The target was the glutathione S-transferase UstS-like C-terminal domain-containing protein from the fungus Clonostachys, and the binder was a nanobody, with residues counted straight along each chain.

Target sequence: MSTDNTITFFDIPTKEPKTCWSFNTWRDYKTEWVSSLRETLRRLTADTVQIEYPDLKPTFEPHLPPNEMAGGIYTAPTIRLPDGTYIMDSKHISALLEEKYPEPSIHLDPKLYARLIEQLKGGMGSLTTVYVTQVPARLLSQRSVEFFKKTREEMLGMALEEYAKSIPRDEAFAKAVPYLRKITEMLQEKEGPFFKGEQVSYTDFVWAGVLLFFKVQGDETFEDFMESTGDRTVHEKFLEALSPWTKRHD

Starting nanobody: EVQLVESGGGLVQPGGSLRLSCAASGRTFGIGYMGWFRQAPGQEREFVALILVFNDATDYSDSAKGRFTISRDNAKNTVYLQMNSLKPEDTGVYFCAADDLSFMFKTYWGQGTQVTVSS

In silico complex, binder last:
């Protein structure tokens, strides 16, 4: 119960009920760092401070320079260590936390990771036209909607609604099927629920983050995504086995 | 966008060494890994080495293992490939690649640098 061991995570929530939606946050922080198991084993307390996109700059500017790797803006997630130090940039956060708190290990296999990423580029790339408008419409508060739309329209070079219409929803899911089915096959290559079989690893956190991202977008979207994997039971067992690392939704 | 600029290629005799560099610039926030691929004339582009930005973990192709070393300078967003004990079959165009694992899942490629190993 000492505040001396508290790590504060600043993250952008869904609108009511406020919870995590970003697969980057799930991948790097919620499954790896704030899981109930890591908190118990590392004797750390993790608090989440929910922050909206427009509040990133005024909150962090007194403590940090802008994130030059993100084009000179302030980003989330950002953490505050028990000593009051603020760390933005997810790569620095993950590396520092692994160095400072190396157990339990993330058991990263670079080849397995690269294999998953190749399938996600195809699958998530095919589904961008589905979720790019669902995130602001379904998940973000009004305060964050305009920021999200502006930044993503700048990235795309067009209005989000125009981009989303370029591929019908059913066609987008159909295009994702071969990639998502390959991920199902990857999970079945070894005995056990995880990509490395019985050994949980960072690659599992990546996939779990994607599953939770679609889950938070609503039952229809999650059902369509799970159906597109070719075997929803494989992924349901996967998520159940990962429950020690995925209990924190705040 | 992300730009990748390779350098360090050239002509070398068998048994020699070369060091390739790849500098990434632009919006590099979402890059999760960087790597090297190569392509010999008339052949498919093949994997050589990768390094994860997250923790510098590495992997190599069977042909590169033990002879090539990939490394990274985080402060400069630069990746290196140290190639030792070069063989004629290492000849080809070496491409740097970077995967953006953020919202859009995009791969960036450099223009390539020629490596020629001949006696």
């Amino acid at each position: 119960m000492s505040t001396d061991n508290t790590i504060t995570f600043f993250d952008i929530p869904t609108k009511e009920p406020k919870t995590c939606w970003s697969f980057n946050t799930w991948r790097d922080y919620k499954t790896e760092w704030v899981s109930s198991l890591r908190e118990t084993l590392r004797r750390l307390t993790a608090d989440t401070v929910q922050i909206e996109y427009p509040d990133l700059k005024p909150t962090f500017e007194p403590h940090l320079p802008p994130n030059e790797m993100a084009g000179g803006i302030y980003t989330a997630p950002t953490i505050r260590l028990p000593d009051g130090t603020y760390i933005m940039d997810s790569k620095h956060i993950s590396a520092l936390l692994e160095e400072k708190y190396p157990e339990p290990s993330i058991h990263l296999d670079p080849k397995l990771y690269a294999r998953l990423i190749e399938q996600l580029k195809g699958g998530m790339g095919s589904l961008t036209t589905v979720y790019v408008t669902q995130v602001p419409a379904r998940l973000l508060s009004q305060r964050s909607v305009e920021f999200f739309k502006k930044t993503r329209e700048e990235m795309l070079g067009m209005a989000l609604e125009e981009y989303a219409k370029s591929i019908p929803r059913d066609e987008a899911f159909a295009k994702a099927v071969p990639y998502l089915r390959k991920i199902t096959e990857m999970l079945q290559e070894k005995e056990g629920p995880f990509f490395k079989g019985e050994q949980v690893s960072y690659t599992d956190f990546v996939w779990a983050g994607v599953l939770l991202f679609f889950k938070v977008q609503g039952d229809e979207t999650f059902e369509d995504f799970m159906e597109s994997t070719g075997d929803r039971t494989v992924h349901e067992k996967f998520l159940e086995a990962l429950s020690p690392w995925t209990k924190r939704h705040d | 966008e992300v730009q990748l600029v390779e350098s360090g290629g050239g002509l070398v005799q068998p048994g020699g060494s070369l060091r390739l560099s790849c500098a990434a610039s632009g919006r590099t926030f979402g890059i999760g890994y960087m790597g090297w691929f190569r392509q010999a004339p008339g052949q498919e582009r093949e994997f050589v080495a990768l390094i994860l930005v997250f923790n510098d973990a590495t992997d190599y192709s069977d042909s590169a293992k033990g002879r090539f070393t990939i490394s990274r300078d985080n402060a400069k967003n630069t990746v290196y490939l140290q190639m030792n004990s070069l063989k004629p079959e290492d000849t080809g165009v070496y491409f740097c690649a970077a995967d953006d694992l953020s919202f859009m899942f995009k791969t960036y490629w450099g223009q390539g640098t020629q490596v020629t190993v001949s006696s």

Nothing here was tested by experiment: the structures, and every effect on binding described below, are computer predictions.

The first variant carried the edit Leu101Val, in CDR3. In the starting design, Leu101 packed against Tyr113 and Ile117, both on the target's helices. The edit is predicted to stabilize the complex, so Val101 was carried forward. The shorter side chain kept its packing on Ile117 and gave up Tyr113, while the backbone at 101 gained a hydrogen bond to the target's Arg27. A likely reason is that a smaller nonpolar residue still covered Ile117 while letting the loop sit close enough for that bond.

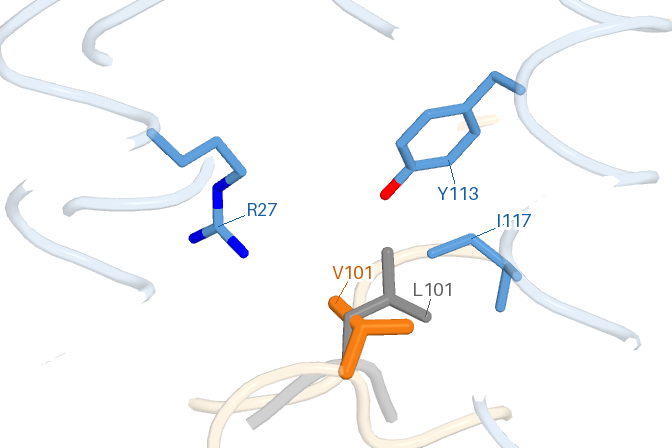
Close-up of Leu101Val, with the old side chain in gray, the new one in orange, and the target's Arg27, Tyr113 and Ile117 in blue. Only one of the repeated predictions is pictured each time, with dashes for its possible hydrogen bonds; the text follows the consensus of the predictions, so the two can differ.

The second variant returned to the same position with Val101Thr. The incumbent's Val101 packed on the target's Ile117, and its backbone was hydrogen-bonded to the target's Arg27. Predicted binding was unchanged, and the incumbent kept its valine. Thr101 preserved both contacts. Valine and threonine are close in size, which probably explains the tie: the added hydroxyl found no new partner among the modelled contacts.

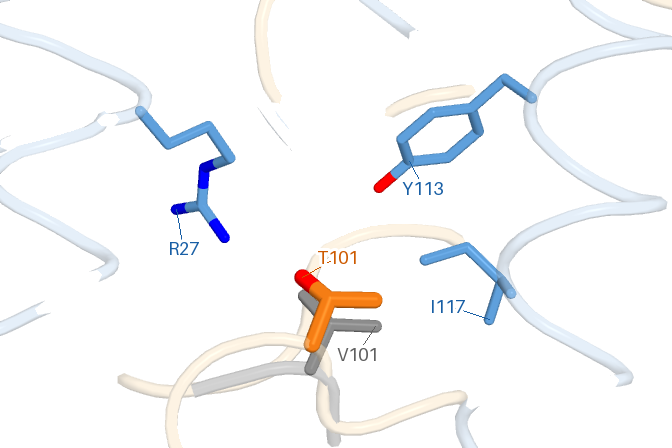
Close-up of Val101Thr, with the target's Arg27, Tyr113 and Ile117.

Next came Phe54Ile, in CDR2. Phe54 lay across a mixed patch of the target, packing on Lys91, Ala95, Leu108 and Tyr202. With isoleucine there, predicted binding was improved, and Ile54 joined the incumbent. The new residue itself touched less, packing on Ser94 and Tyr202. Its neighbors gained, however: the binder's Tyr33 now packed on the target's Tyr113, and the binder's Asp59 on Pro110. One inference is that a less bulky nonpolar side chain allowed the surrounding loops to settle closer.

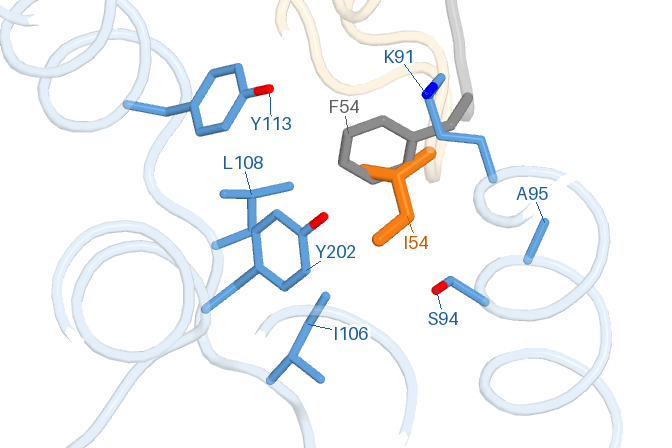
Close-up of Phe54Ile, with the target's Lys91, Ser94, Ala95, Ile106, Leu108, Tyr113 and Tyr202.

One residue back in CDR2, the following variant made the edit Val53Gln. Val53 packed on the target's Lys91 and on little else. The change is predicted to leave binding unchanged, and valine stayed. Gln53 made only glancing contact with Lys91 and Ala95. The position seemed to sit at the margin of the interface, where a swap from nonpolar to polar had little to gain or lose.

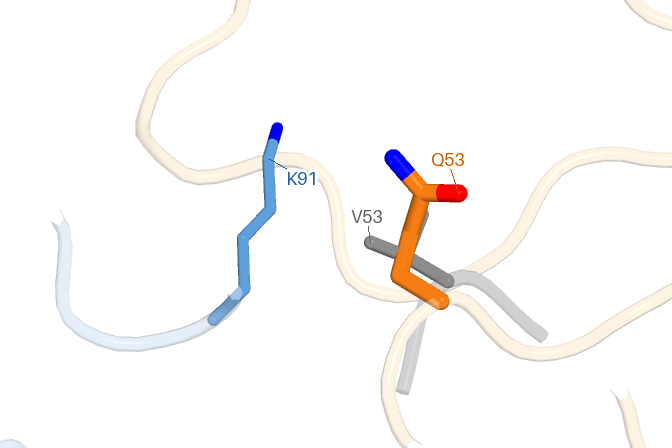
Close-up of Val53Gln, with the target's Lys91.

Then CDR1, and the edit Gly32Lys. Gly32 lightly brushed the target's Lys91 and Tyr113. The variant is predicted to destabilize the complex by a large margin, and it was dropped. The new lysine lay near the target's Arg27, positive beside positive, and the binder's own Arg72 came near Lys91, a second pairing of like charges. The backbone hydrogen bond from the binder's Phe29 to Lys91 also disappeared. Charge repulsion is the likeliest cause.

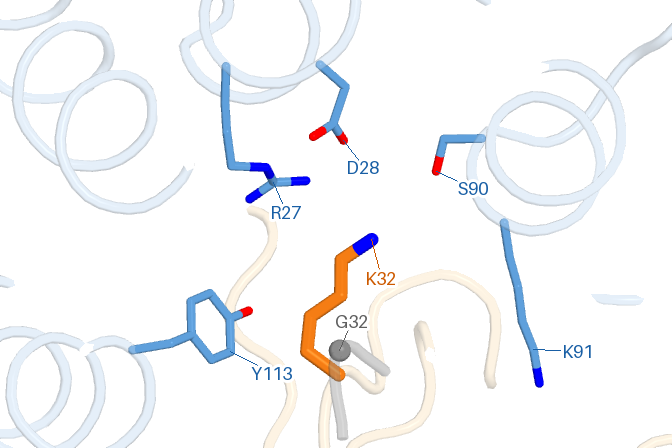
Close-up of Gly32Lys, with the target's Arg27, Asp28, Ser90, Lys91 and Tyr113.

In CDR3, the next edit was Ser102Met. Ser102 contributed through its backbone, which was hydrogen-bonded to the target's Asn24. Predicted binding was greatly reduced, and the incumbent stood. The modelling did not settle on a reliable placement for this variant, so no new contacts can be read from it. A long, nonpolar side chain probably suited the surroundings of a polar asparagine poorly.

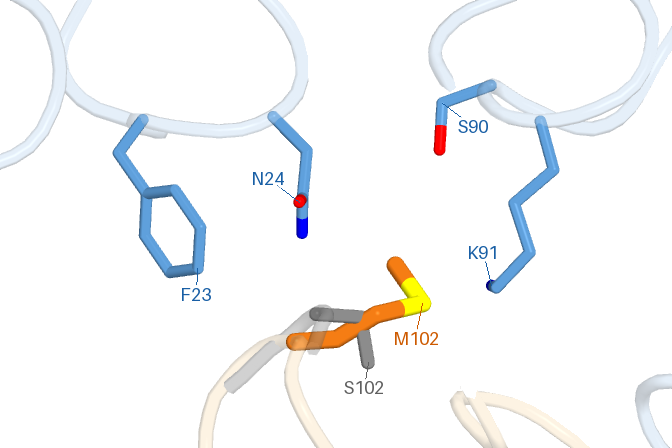
Close-up of Ser102Met, with the target's Phe23, Asn24, Ser90 and Lys91.

Back in CDR1, the edit was Gly30Gln. Gly30 was only in slight contact with the target's Lys91. The variant is predicted to impair binding, a plain loss though not among the severest, and glycine remained. Gln30 still met Lys91 only slightly. The damage appeared elsewhere, in CDR3: the backbone bond from Ser102 to the target's Asn24 was gone, as was the packing of the binder's Met104 on Leu156. Perhaps the added bulk disturbed the fit of the loops, but the contacts at position 30 do not show how.

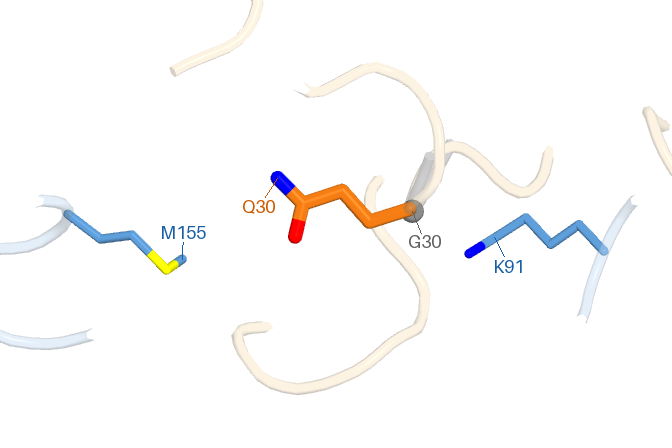
Close-up of Gly30Gln, with the target's Lys91 and Met155.

The next variant exchanged one aromatic for another in CDR3: Phe105Trp. Phe105 packed on the target's Phe23, Leu120, Lys121 and Met124. Trp105 is predicted to improve binding, and it entered the incumbent. The tryptophan held on to Leu120, Lys121 and Met124. Nearby, the binder's Phe103 exchanged its contacts with Tyr131, a backbone hydrogen bond and packing, for packing on Leu156, and the binder's Phe29 lost its backbone bond to Lys91. With contacts both gained and lost, the count does not explain the gain; the broader aromatic surface of tryptophan over this largely nonpolar patch is a reasonable guess.

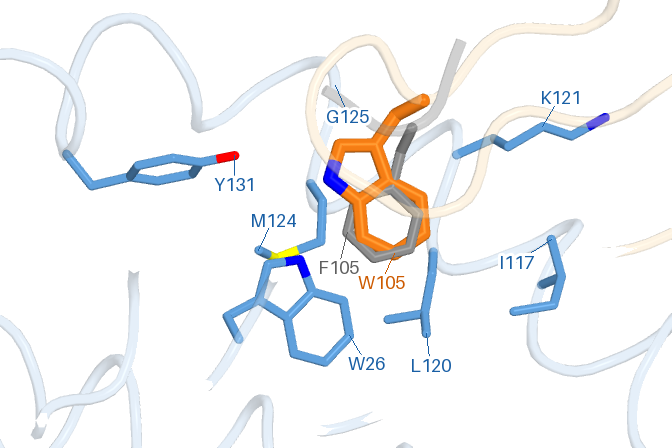
Close-up of Phe105Trp, with the target's Trp26, Ile117, Leu120, Lys121, Met124, Gly125 and Tyr131.

Position 102 came up again, now as Ser102Val. In the updated incumbent, Ser102 had no lasting contact with the target. The valine variant is predicted to destabilize the complex strongly, so serine stayed once more. Val102 did gain a contact, packing on Asn24, while its CDR3 neighbors shifted: Phe103 left Thr128, and Met104 traded Met155 for Leu156. As with methionine, a nonpolar side chain facing a polar asparagine looks like a poor match, and here even a small one fared badly.

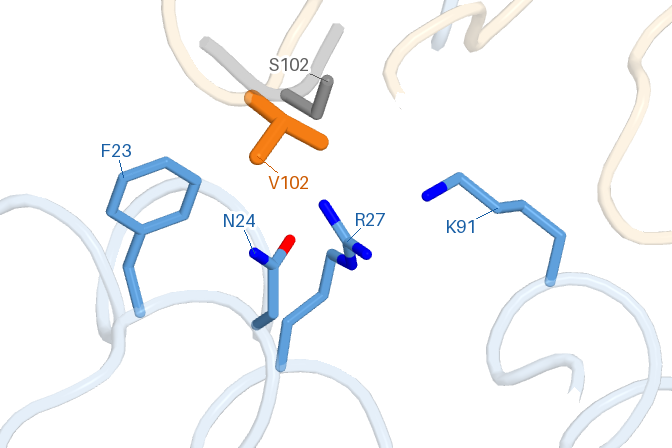
Close-up of Ser102Val, with the target's Phe23, Asn24, Arg27 and Lys91.

Phe29Tyr followed, in CDR1. Phe29 packed on the target's Met69 and Ala70, and its backbone was hydrogen-bonded to the backbone of Met69. Predicted binding was unchanged, and phenylalanine was kept for the time being. Tyr29 retained all of those contacts and added packing on the target's Asp89. The two side chains are much alike in size and aromaticity, which fits the flat result.

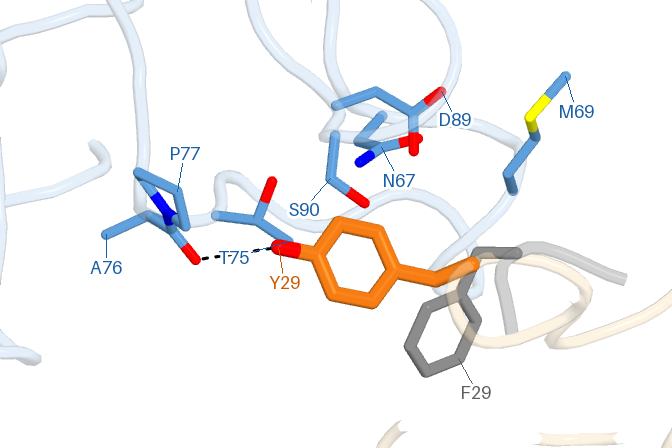
Close-up of Phe29Tyr, with the target's Asn67, Met69, Thr75, Ala76, Pro77, Asp89 and Ser90.

The edit after that was Asp99Ala, at the start of CDR3. Asp99 formed a salt bridge with the target's Lys121 and packed on it, though it also lay close to Glu118, a charge of its own sign. Predicted binding fell sharply, and the aspartate was retained. The variant's pose was not modelled with confidence, so its contacts are unknown. Alanine has no charge to offer Lys121, and the loss of that salt bridge is the natural suspect, evidently outweighing any relief near Glu118.

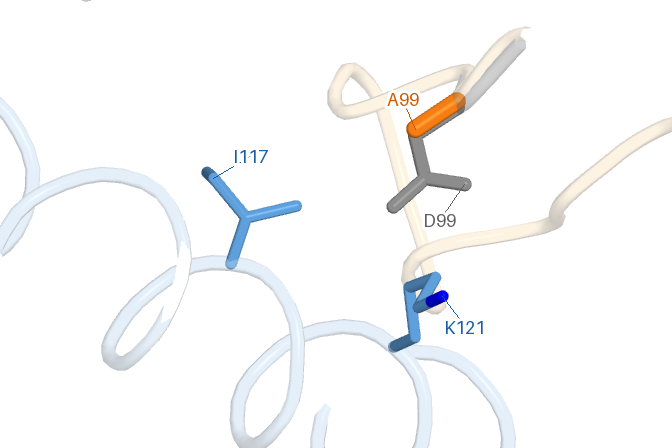
Close-up of Asp99Ala, laid onto the earlier design's pose, with the target's Ile117 and Lys121.

In CDR2, the next variant was Asn55Asp. Asn55 made faint contact with the target's Glu98 and Leu108. The edit is predicted to impair binding severely, and asparagine stayed. Asp55 kept only a faint touch on Leu108, although Met104 in CDR3 gained packing on Leu156. The two side chains are nearly the same size, so the new negative charge, placed in the neighborhood of Glu98, is the probable culprit.

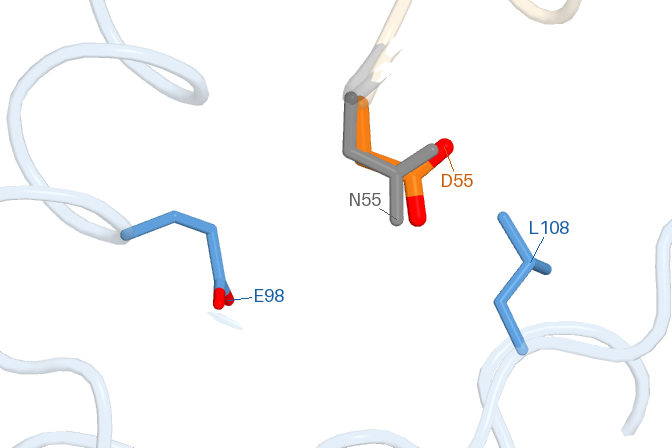
Close-up of Asn55Asp, with the target's Glu98 and Leu108.

Position 29 returned with Phe29Ser. The incumbent's Phe29 still packed on the target's Met69 and Ala70 and held its backbone-to-backbone hydrogen bond with Met69. Serine is predicted to stabilize the complex, and Ser29 became part of the incumbent. It preserved those contacts, and its side chain added a hydrogen bond to the backbone of Met69. The binder's Arg27 also gained packing on the target's Gly71, and Met104 on Leu156. The small polar side chain probably helped through that extra bond, which the tyrosine had not made.

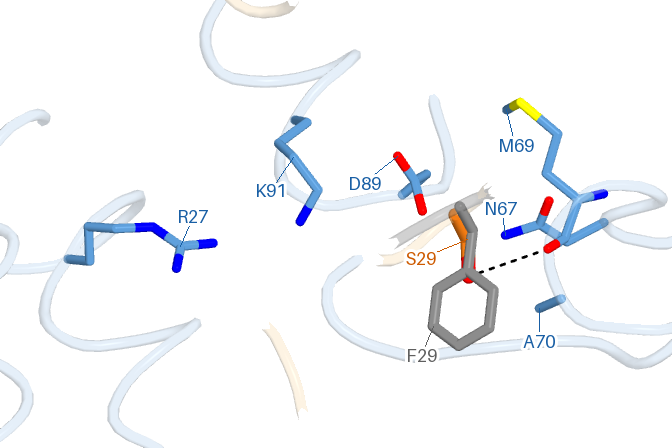
Close-up of Phe29Ser, with the target's Arg27, Asn67, Met69, Ala70, Asp89 and Lys91.

Val53Trp then revisited the margin of CDR2. Val53 now made only light contact with the target's Lys91 and Ala95. Predicted binding was unchanged, and valine held its place. Trp53 packed on Lys91, but a much larger aromatic surface brought no predicted benefit, in keeping with a position that matters little.

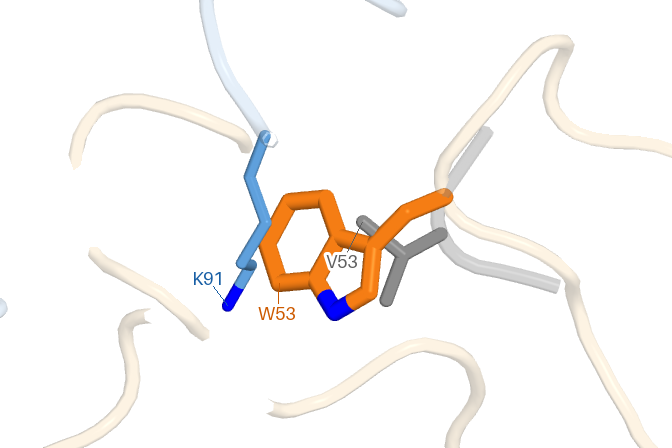
Close-up of Val53Trp, with the target's Lys91.

In CDR1, the following edit was Arg27Asp. The binder's Arg27 packed on the target's Ala70 and Gly71 and formed a salt bridge with Glu154. The variant is predicted to destabilize the complex markedly, and arginine stayed. Asp27 kept only its packing on Ala70, and the side-chain bond from Ser29 to Met69 was lost too. Reversing the charge opposite Glu154 probably turned an attraction into a repulsion.

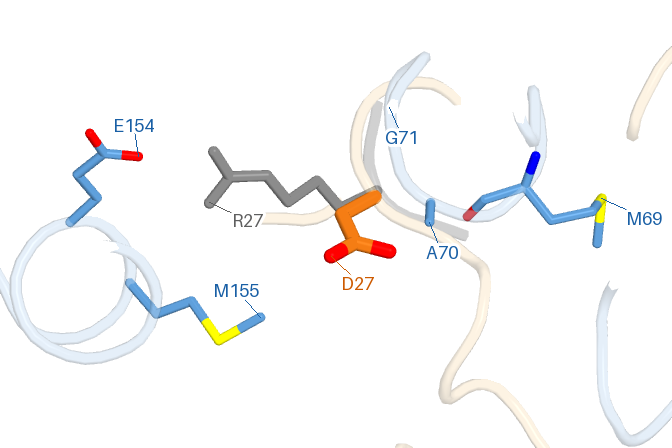
Close-up of Arg27Asp, with the target's Met69, Ala70, Gly71, Glu154 and Met155.

Ile31Arg came next, also in CDR1. Ile31 was in slight contact with the target's Lys91. Predicted binding was much reduced, and isoleucine was kept. No dependable pose emerged for the variant. A positive charge brought near Lys91 would be expected to meet repulsion, as Gly32Lys seemed to nearby.

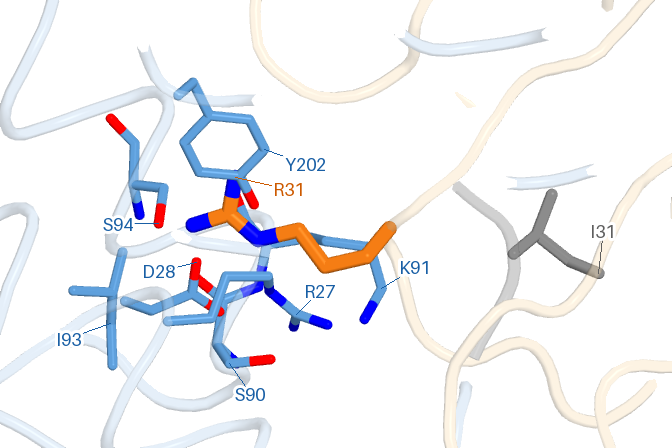
Close-up of Ile31Arg, laid onto the earlier design's pose, with the target's Arg27, Asp28, Ser90, Lys91, Ile93, Ser94 and Tyr202.

The next edit was Met104Trp, in CDR3. Met104 packed on the target's Met155 and Leu156. The variant is predicted to impair binding, clearly but not drastically, and methionine remained. Trp104 actually touched more of the target, adding Thr128, Val132 and Arg152. But Phe103 gave up Thr128, Arg152 and Met155, turning to Tyr131 and Phe148 instead. The larger side chain probably took space that Phe103 had been using.

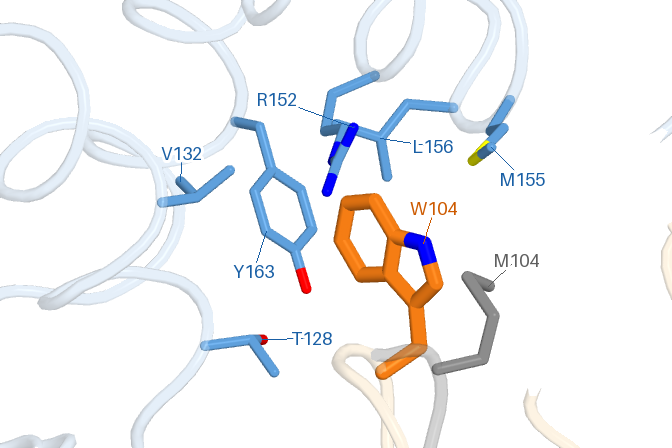
Close-up of Met104Trp, with the target's Thr128, Val132, Arg152, Met155, Leu156 and Tyr163.

That closed the series. The overall best was the incumbent carrying Leu101Val, Phe54Ile, Phe105Trp and Phe29Ser, with predicted binding far better than the starting design's.

Final nanobody: EVQLVESGGGLVQPGGSLRLSCAASGRTSGIGYMGWFRQAPGQEREFVALILVINDATDYSDSAKGRFTISRDNAKNTVYLQMNSLKPEDTGVYFCAADDVSFMWKTYWGQGTQVTVSS

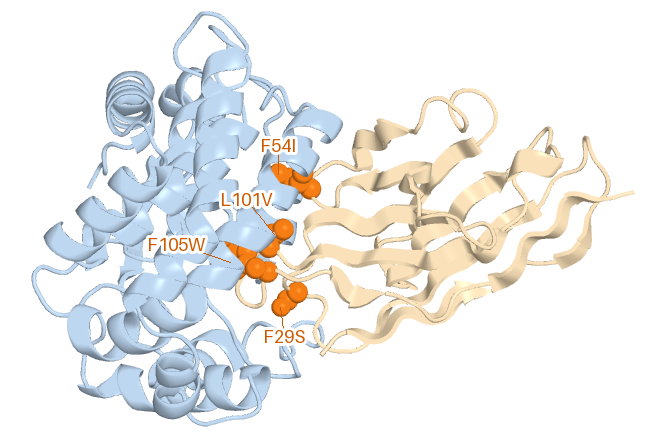
The whole final complex, with the target in pale blue, the binder in pale orange, and the side chains that differ from the start as orange spheres.

What, then, did this target want from a binder? The predictions favored charges that matched their partners. They supported a negative residue at 99 for the target's Lys121 and a positive one at 27 for Glu154. They disfavored new positive charge at 31 or 32, close to the target's Lys91 and Arg27, and negative charge at 55, near Glu98.

For the nonpolar helices, they favored a broad aromatic at 105, over Leu120, Lys121 and Met124, and compact side chains at 54 and 101, where threonine did as well as valine. At 104, methionine was preferred to tryptophan, apparently because it left room for Phe103, which packed widely in the final model but was never varied itself.

At 29, a small polar residue that could bond to the backbone of Met69 was favored over either aromatic. Serine at 102 and glycine at 30 were best left alone, though the contacts explain the latter only weakly. Position 53 tolerated everything tried. The broader caution is that more contact did not reliably mean better predicted binding: a side chain also had to leave its neighbors in place.